# Mutating a nanobody against the ParE protein of Pedobacter

Target, the plasmid stabilization system protein ParE from Pedobacter: MQVIWAPEAEETFDAIYMHILNNWGTQSAASFIRKTKKLLRSVSLMPHMFPETKFPNIRKAVIVPQSSLFYEVHQEHIGLLFFWDNRQEPLL

Starting nanobody, numbered sequentially along its chain: QVQLVESGGGLVQAGGSLRLSCAASGFIFSSRSRYWYRQAPGKEREWVAAIDGSGSRTEYADSVKGRFTISRDNAKNTVYLQMNSLKPEDTAVYYCYVFDYDEYWGQGTQVTVSA

Predicted structure:
Amino acid sequence: MQVIWAPEAEETFDAIYMHILNNWGTQSAASFIRKTKKLLRSVSLMPHMFPETKFPNIRKAVIVPQSSLFYEVHQEHIGLLFFWDNRQEPLL
Amino acid sequence: QVQLVESGGGLVQAGGSLRLSCAASGFIFSSRSRYWYRQAPGKEREWVAAIDGSGSRTEYADSVKGRFTISRDNAKNTVYLQMNSLKPEDTAVYYCYVFDYDEYWGQGTQVTVSA
Repeated sequence: MQVIWAPEAEETFDAIYMHILNNWGTQSAASFIRKTKKLLRSVSLMPHMFPETKFPNIRKAVIVPQSSLFYEVHQEHIGLLFFWDNRQEPLL
Repeated sequence: QVQLVESGGGLVQAGGSLRLSCAASGFIFSSRSRYWYRQAPGKEREWVAAIDGSGSRTEYADSVKGRFTISRDNAKNTVYLQMNSLKPEDTAVYYCYVFDYDEYWGQGTQVTVSA
């Protein structure tokens, strides 16, 4: 199933990725990419395997304990809505 | 089929400038952030710069801040790295990178800065 990034998903992913790069280095960033790739592959193959949130049609997939992907399942594609990382935000 | 092709590398004296290009073909990249990485012989690949899909947000590694400028031309599906005030420690193969569903790397372009 095709994966499509909303603007907010791009912005929030990039912020998390850059935060990891700047504070923890390239190995940690590469590890985050590997886990995200595995997660996106799982979502693409089994779009309903991760639990719905209290918001209609929005599902949450945990990447690492501190970071999650929020997404929607559409008829012909998966919409990535945003990524969330509690360790990077002051308002965690 | 996604392909990234870097160009613009070469030999330059310290204090000089180079402009690298990363042209993308295949899938559209106008919405995805693009990254420059570099790798010197015997060292790990390190991040250099990033630019978002619109080109309005840029980020730089501390080692290149103030010297390098990343930009993009979405009509040409191309990202640029303007490298000024080059130092011998900037010598590396420079790679263009994008993450979408999968990771895509260019073949790299060599930058050599002589003392």

All structures and binding effects here are model predictions, and experiments might show something different.

## 1. S31R and D52S

Predicted binding by the S31R/D52S variant resembles that of the baseline, the starting nanobody. In CDR1, S31 hydrogen-bonds to the target's E10, whereas arginine only grazes it despite the complementary charge. Position 52 in CDR2 makes no steady contact as either residue. Neither mutation is kept.

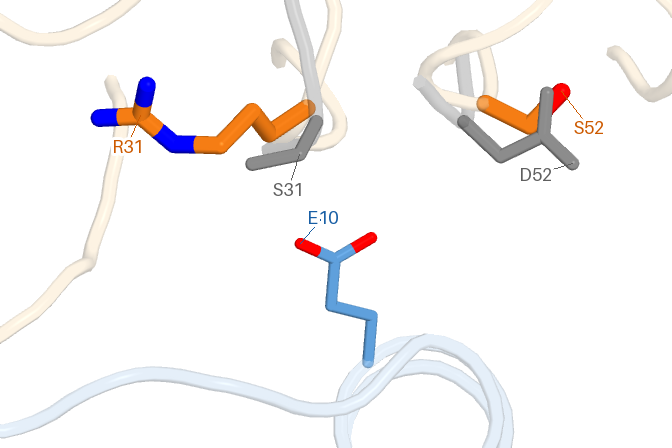
S31R and D52S with target E10, showing old side chains in gray, new ones in orange and target residues in blue. Each close-up shows one of several predicted models, with close polar atoms joined by dashes; the text counts only contacts that most of the models share.

## 2. R32F

Carrying R32F, the binder forms a far weaker predicted interaction than the baseline does. R32 in CDR1 packs against the target's W5 and E10 and makes a salt bridge with E10. Phenylalanine cannot pair with that carboxylate, a likely reason for the loss, though the variant has no reliable pose to inspect.

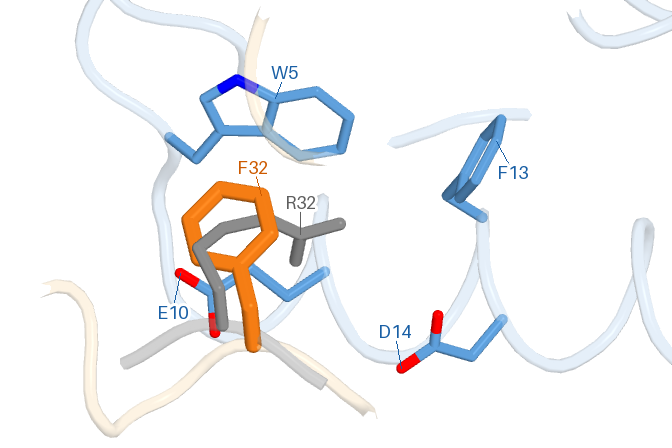
R32F with target W5, E10, F13 and D14.

## 3. R57E, Y97I and F99Y

Relative to the baseline, R57E, Y97I and F99Y together strongly disfavor complex formation in the model. R57 in CDR2 only brushes the target's E11, and Y97 in CDR3 lightly touches Y17 and I33. F99, also in CDR3, lies against a largely nonpolar patch formed by the target's W5, F13, I33, T36, K37 and L40. No dependable pose emerges, and the blame cannot be divided among the mutations.

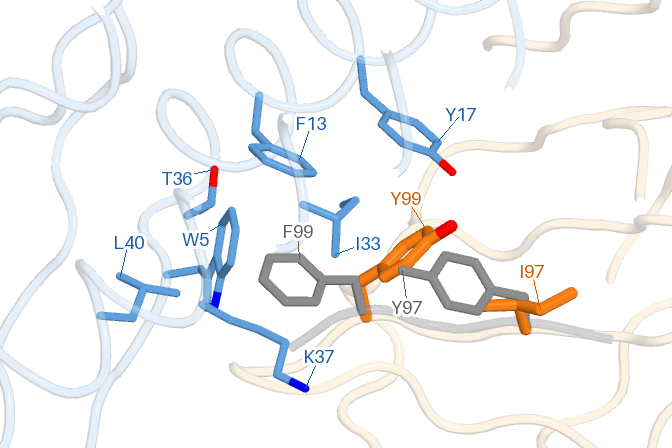
F99Y and Y97I laid onto the baseline pose, with target W5, F13, Y17, I33, T36, K37 and L40.

## 4. F27G

The F27G variant roughly keeps its predicted affinity. This CDR1 position has no lasting contact with the target before or after, which probably explains why a whole ring can go unmissed. The baseline stands.

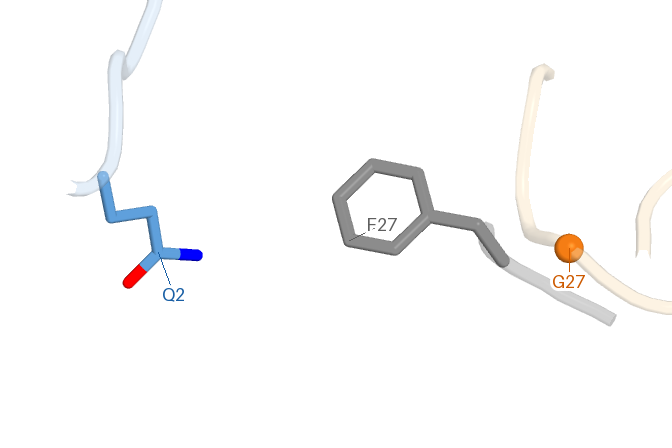
F27G with target Q2.

## 5. Y101Q

In terms of predicted binding, Y101Q is neither a gain nor a loss. Y101 in CDR3 rests on the target's V3, L40, R41 and S44, while glutamine retains only V3. The binder's D100 also loses its hydrogen bond to target W5, and framework E44 gains packing on target Q27. The tyrosine's broad contact seems dispensable, but the mutation is not adopted.

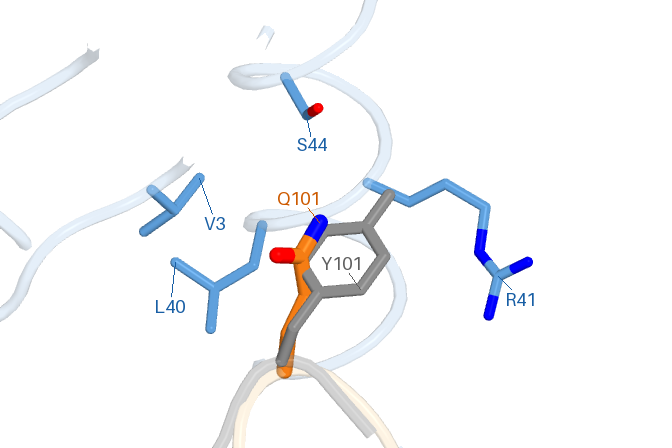
Y101Q with target V3, L40, R41 and S44.

## 6. R57F and D100G

In the calculations, R57F with D100G appears to compromise binding. F57 loses the arginine's faint contact with the target's E11, and G100 in CDR3 gives up the hydrogen bond to W5. Glycine may also loosen the loop, though either mutation could be responsible.

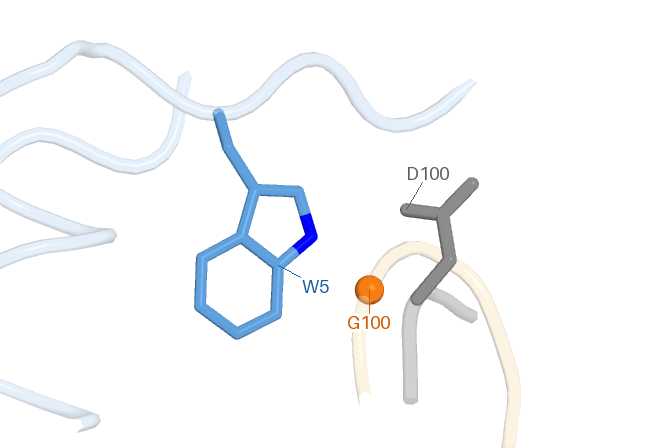
D100G with target W5.

## 7. Y97D

Predicted binding by the Y97D variant trails far behind that of the baseline, and its pose is uncertain. The tyrosine's light contacts with target Y17 and I33 hardly explain so large an effect. Its ring may support CDR3 or shield the interface from water, jobs a small, charged aspartate would do poorly.

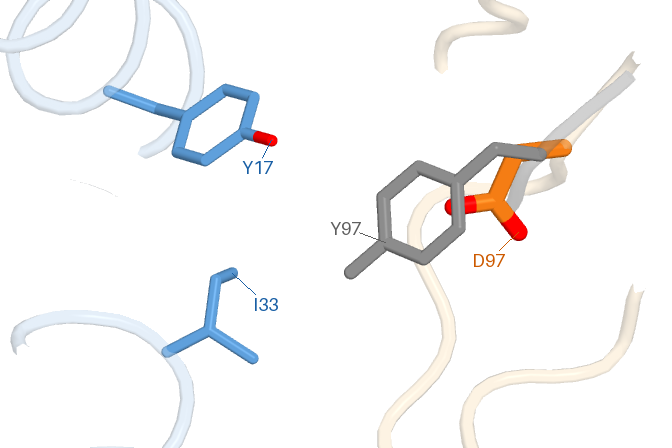
Y97D laid onto the baseline pose, with target Y17 and I33.

## 8. R32G and D100N

Carrying R32G and D100N, the binder is expected to bind more weakly than the baseline. G32 scarcely reaches the target's E10, losing both the salt bridge and the packing on W5. N100 preserves the hydrogen bond to target W5 and adds packing there, so the missing arginine is the likelier cause.

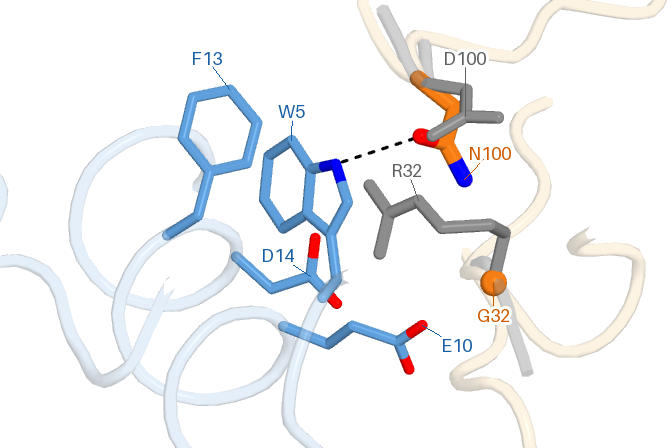
R32G and D100N with target W5, E10, F13 and D14.

## 9. R32T and Y97N

Relative to the baseline, R32T with Y97N is predicted to disfavor complex formation severely, leaving no trustworthy pose. Threonine is too short and lacks the charge to replace arginine against the target's E10, while asparagine removes the ring near Y17. Both positions have already proved sensitive, and either could account for the result.

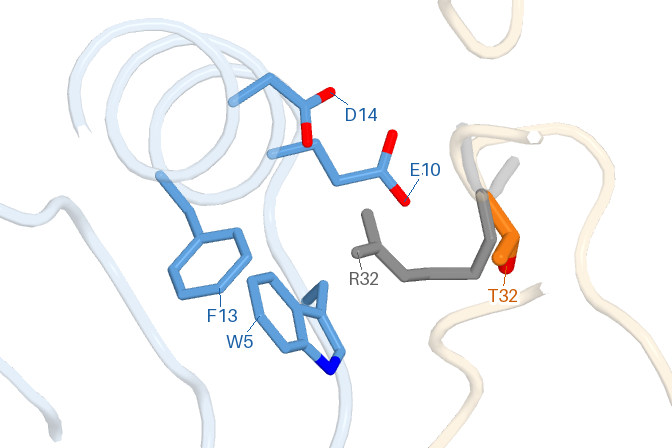
R32T laid onto the baseline pose, with target W5, E10, F13 and D14.

## 10. Y101N

The Y101N variant gains predicted affinity and becomes the baseline. Asparagine gives up packing on the target's L40, R41 and S44, but still packs on V3 and hydrogen-bonds to both the V3 backbone and W5, as the binder's D100 loses its own bond to W5. A short amide seems well placed to pair with this target strand. The longer glutamine made neither bond.

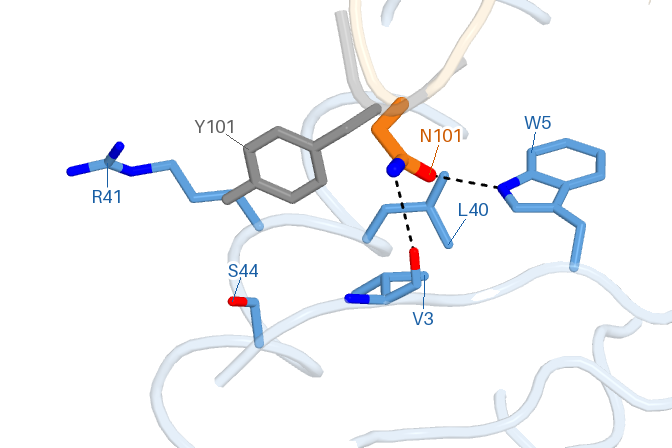
Y101N with target V3, W5, L40, R41 and S44.

## 11. R32Y, Y97M and D102F

In terms of predicted binding, R32Y, Y97M and D102F together are a large step backward. Y32 hydrogen-bonds to the target's E10, M97 packs on Y17, and F102 in CDR3 packs on K37 and L40. However, the salt bridges from R32 to E10 and from D102 to K37 are gone, and the binder's F99 slips off W5. The new contacts apparently cannot make up for these losses, though no mutation is isolated.

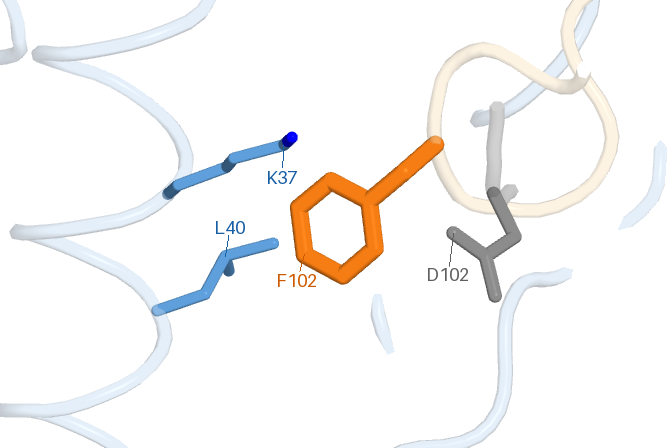
D102F with target K37 and L40, the old binder laid onto the new pose.

## 12. N101I

According to the model, N101I weakens binding. Isoleucine packs on the target's L40 but cannot make the amide's hydrogen bonds to V3 and W5. Although the binder's D100 regains its bond to W5, R32 loses packing on E10. This supports the idea that well-placed polar groups matter more than hydrophobic contact at position 101.

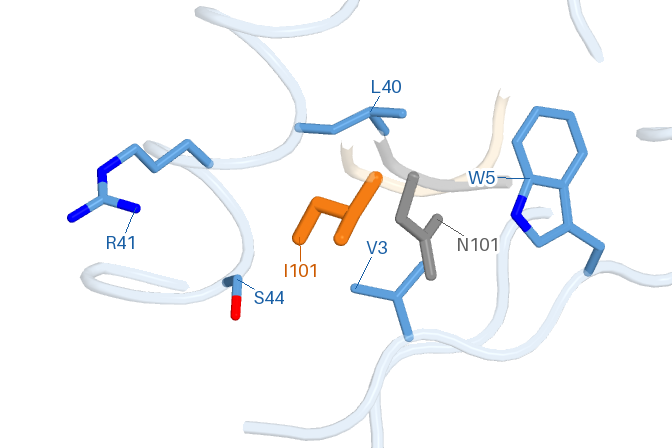
N101I with target V3, W5, L40, R41 and S44.

## 13. S31T and F99Y

Predicted binding by the S31T/F99Y variant surpasses that of the baseline, and both mutations carry forward. T31 drops the hydrogen bond to the target's E10 and just grazes D14. Y99 keeps W5, F13 and I33 but loses T36, K37 and L40. Elsewhere, the binder's S33 now packs on target D14 and bonds to it through the backbone, and Y35 gains packing on L21. The benefit may come from this reseating, but it cannot be assigned to either mutation.

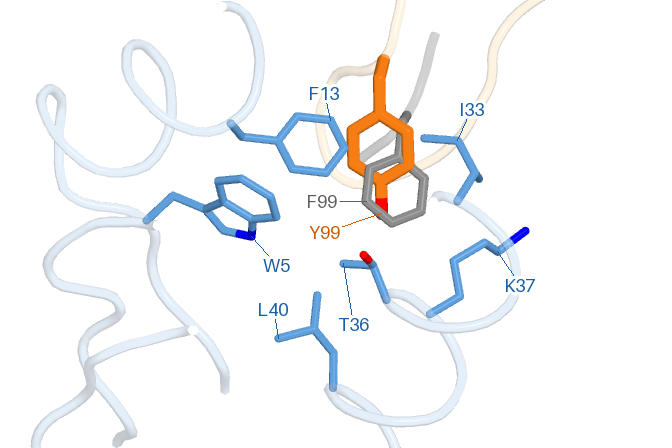
F99Y with target W5, F13, I33, T36, K37 and L40.

## 14. D52G and G55D

Carrying D52G and G55D, the binder forms a weaker modelled interaction than the baseline does. Position 52 only skims the target's M18 either way, and position 55 has no steady contact. Yet the binder's R57 loses packing on M18 and E59 loses it on N22, so moving a glycine within CDR2 may have reshaped the loop.

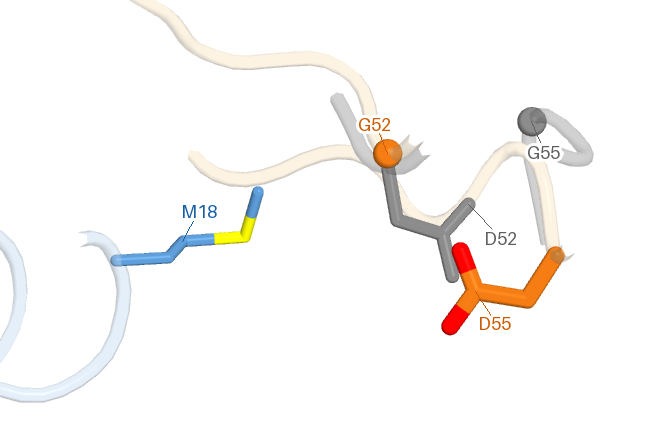
D52G and G55D with target M18.

## 15. E103K

Relative to the baseline, E103K is computed to disfavor complex formation sharply. E103 in CDR3 packs on the target's I33 and forms a salt bridge with K37. Reversing the charge would turn that attraction into repulsion, a plausible reason why no convincing pose is found.

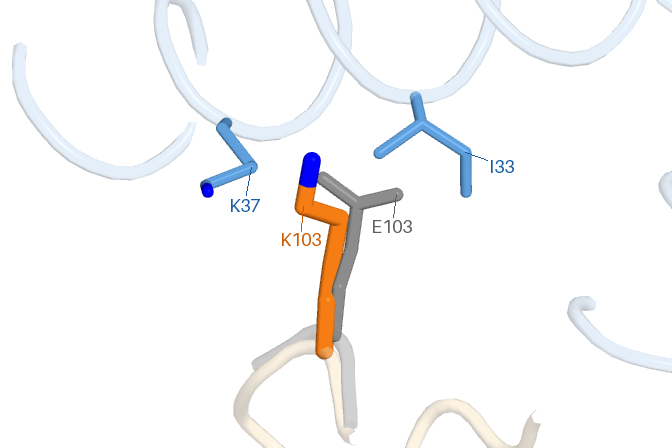
E103K laid onto the baseline pose, with target I33 and K37.

## 16. S54R and Y99F

The S54R/Y99F variant loses predicted affinity. R54 in CDR2, like the serine, finds no steady partner. F99 recovers the target's T36, K37 and L40, but the binder's S33 loses its packing on D14 and reverts from the backbone hydrogen bond to its earlier one. Fuller contact at position 99 does not seem to be enough by itself.

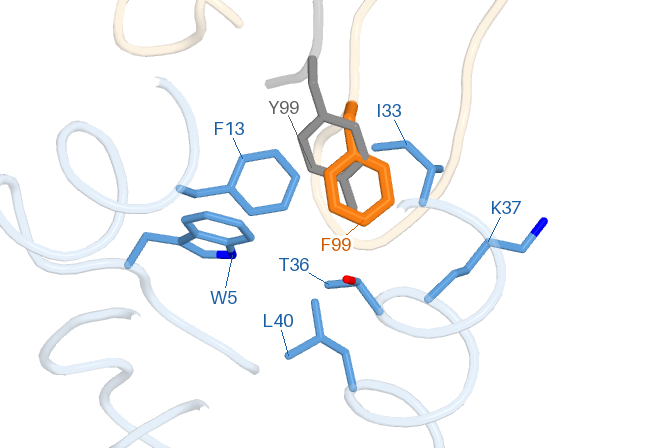
Y99F with target W5, F13, I33, T36, K37 and L40.

## 17. S33G, S54R and Y99F

In terms of predicted binding, S33G, S54R and Y99F together improve on the baseline, and all are kept. Only S33G separates this variant from the previous one, so glycine makes the difference in this background. G33 holds the backbone hydrogen bond to the target's D14 while F99 covers its full patch. R54 now forms a salt bridge with target E11, and the binder's Y35 and D52 gain contacts with D14. Removing the serine side chain plausibly lets the binder settle closer against this helix.

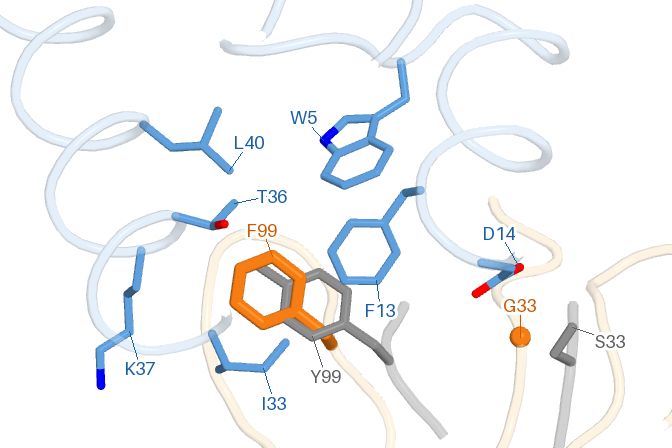
Y99F and S33G with target W5, F13, D14, I33, T36, K37 and L40.

## What this target wants from a binder

The best design overall comes from trial 17. It differs from the start by S31T, S33G, S54R and Y101N, and is predicted to bind far better, with a confidently modelled interface.

Final nanobody: QVQLVESGGGLVQAGGSLRLSCAASGFIFSTRGRYWYRQAPGKEREWVAAIDGRGSRTEYADSVKGRFTISRDNAKNTVYLQMNSLKPEDTAVYYCYVFDNDEYWGQGTQVTVSA

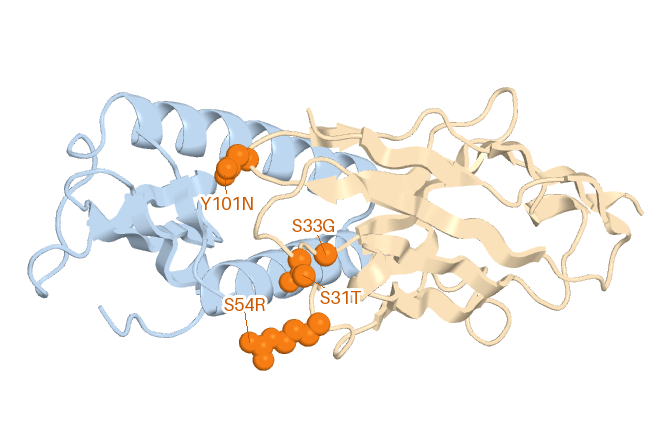
The final complex, with the target pale blue, the binder pale orange and side chains that differ from the start as orange spheres.

The predictions favor complementary charges: the binder's R32 against target E10, R54 against E11, and acidic residues at 102 and 103 near K37. They favor an aromatic ring at 99 on the patch around target W5, F13 and I33, tyrosine at 97 beside Y17, and a short amide at 101 to hydrogen-bond with the target's strand. With R54 and F99 present, glycine is preferred at 33, where the backbone meets target D14. The binder's Y35, Y37, W47 and E59 cover the helical surface from Y17 to N22, though none was mutated.

The predictions argue against replacing R32 or Y97, placing a positive charge at 103, or trading the hydrogen bonds at 101 for nonpolar packing. They also favor judging mutations in context, since the same pair at 54 and 99 fares poorly with serine at 33 and well with glycine.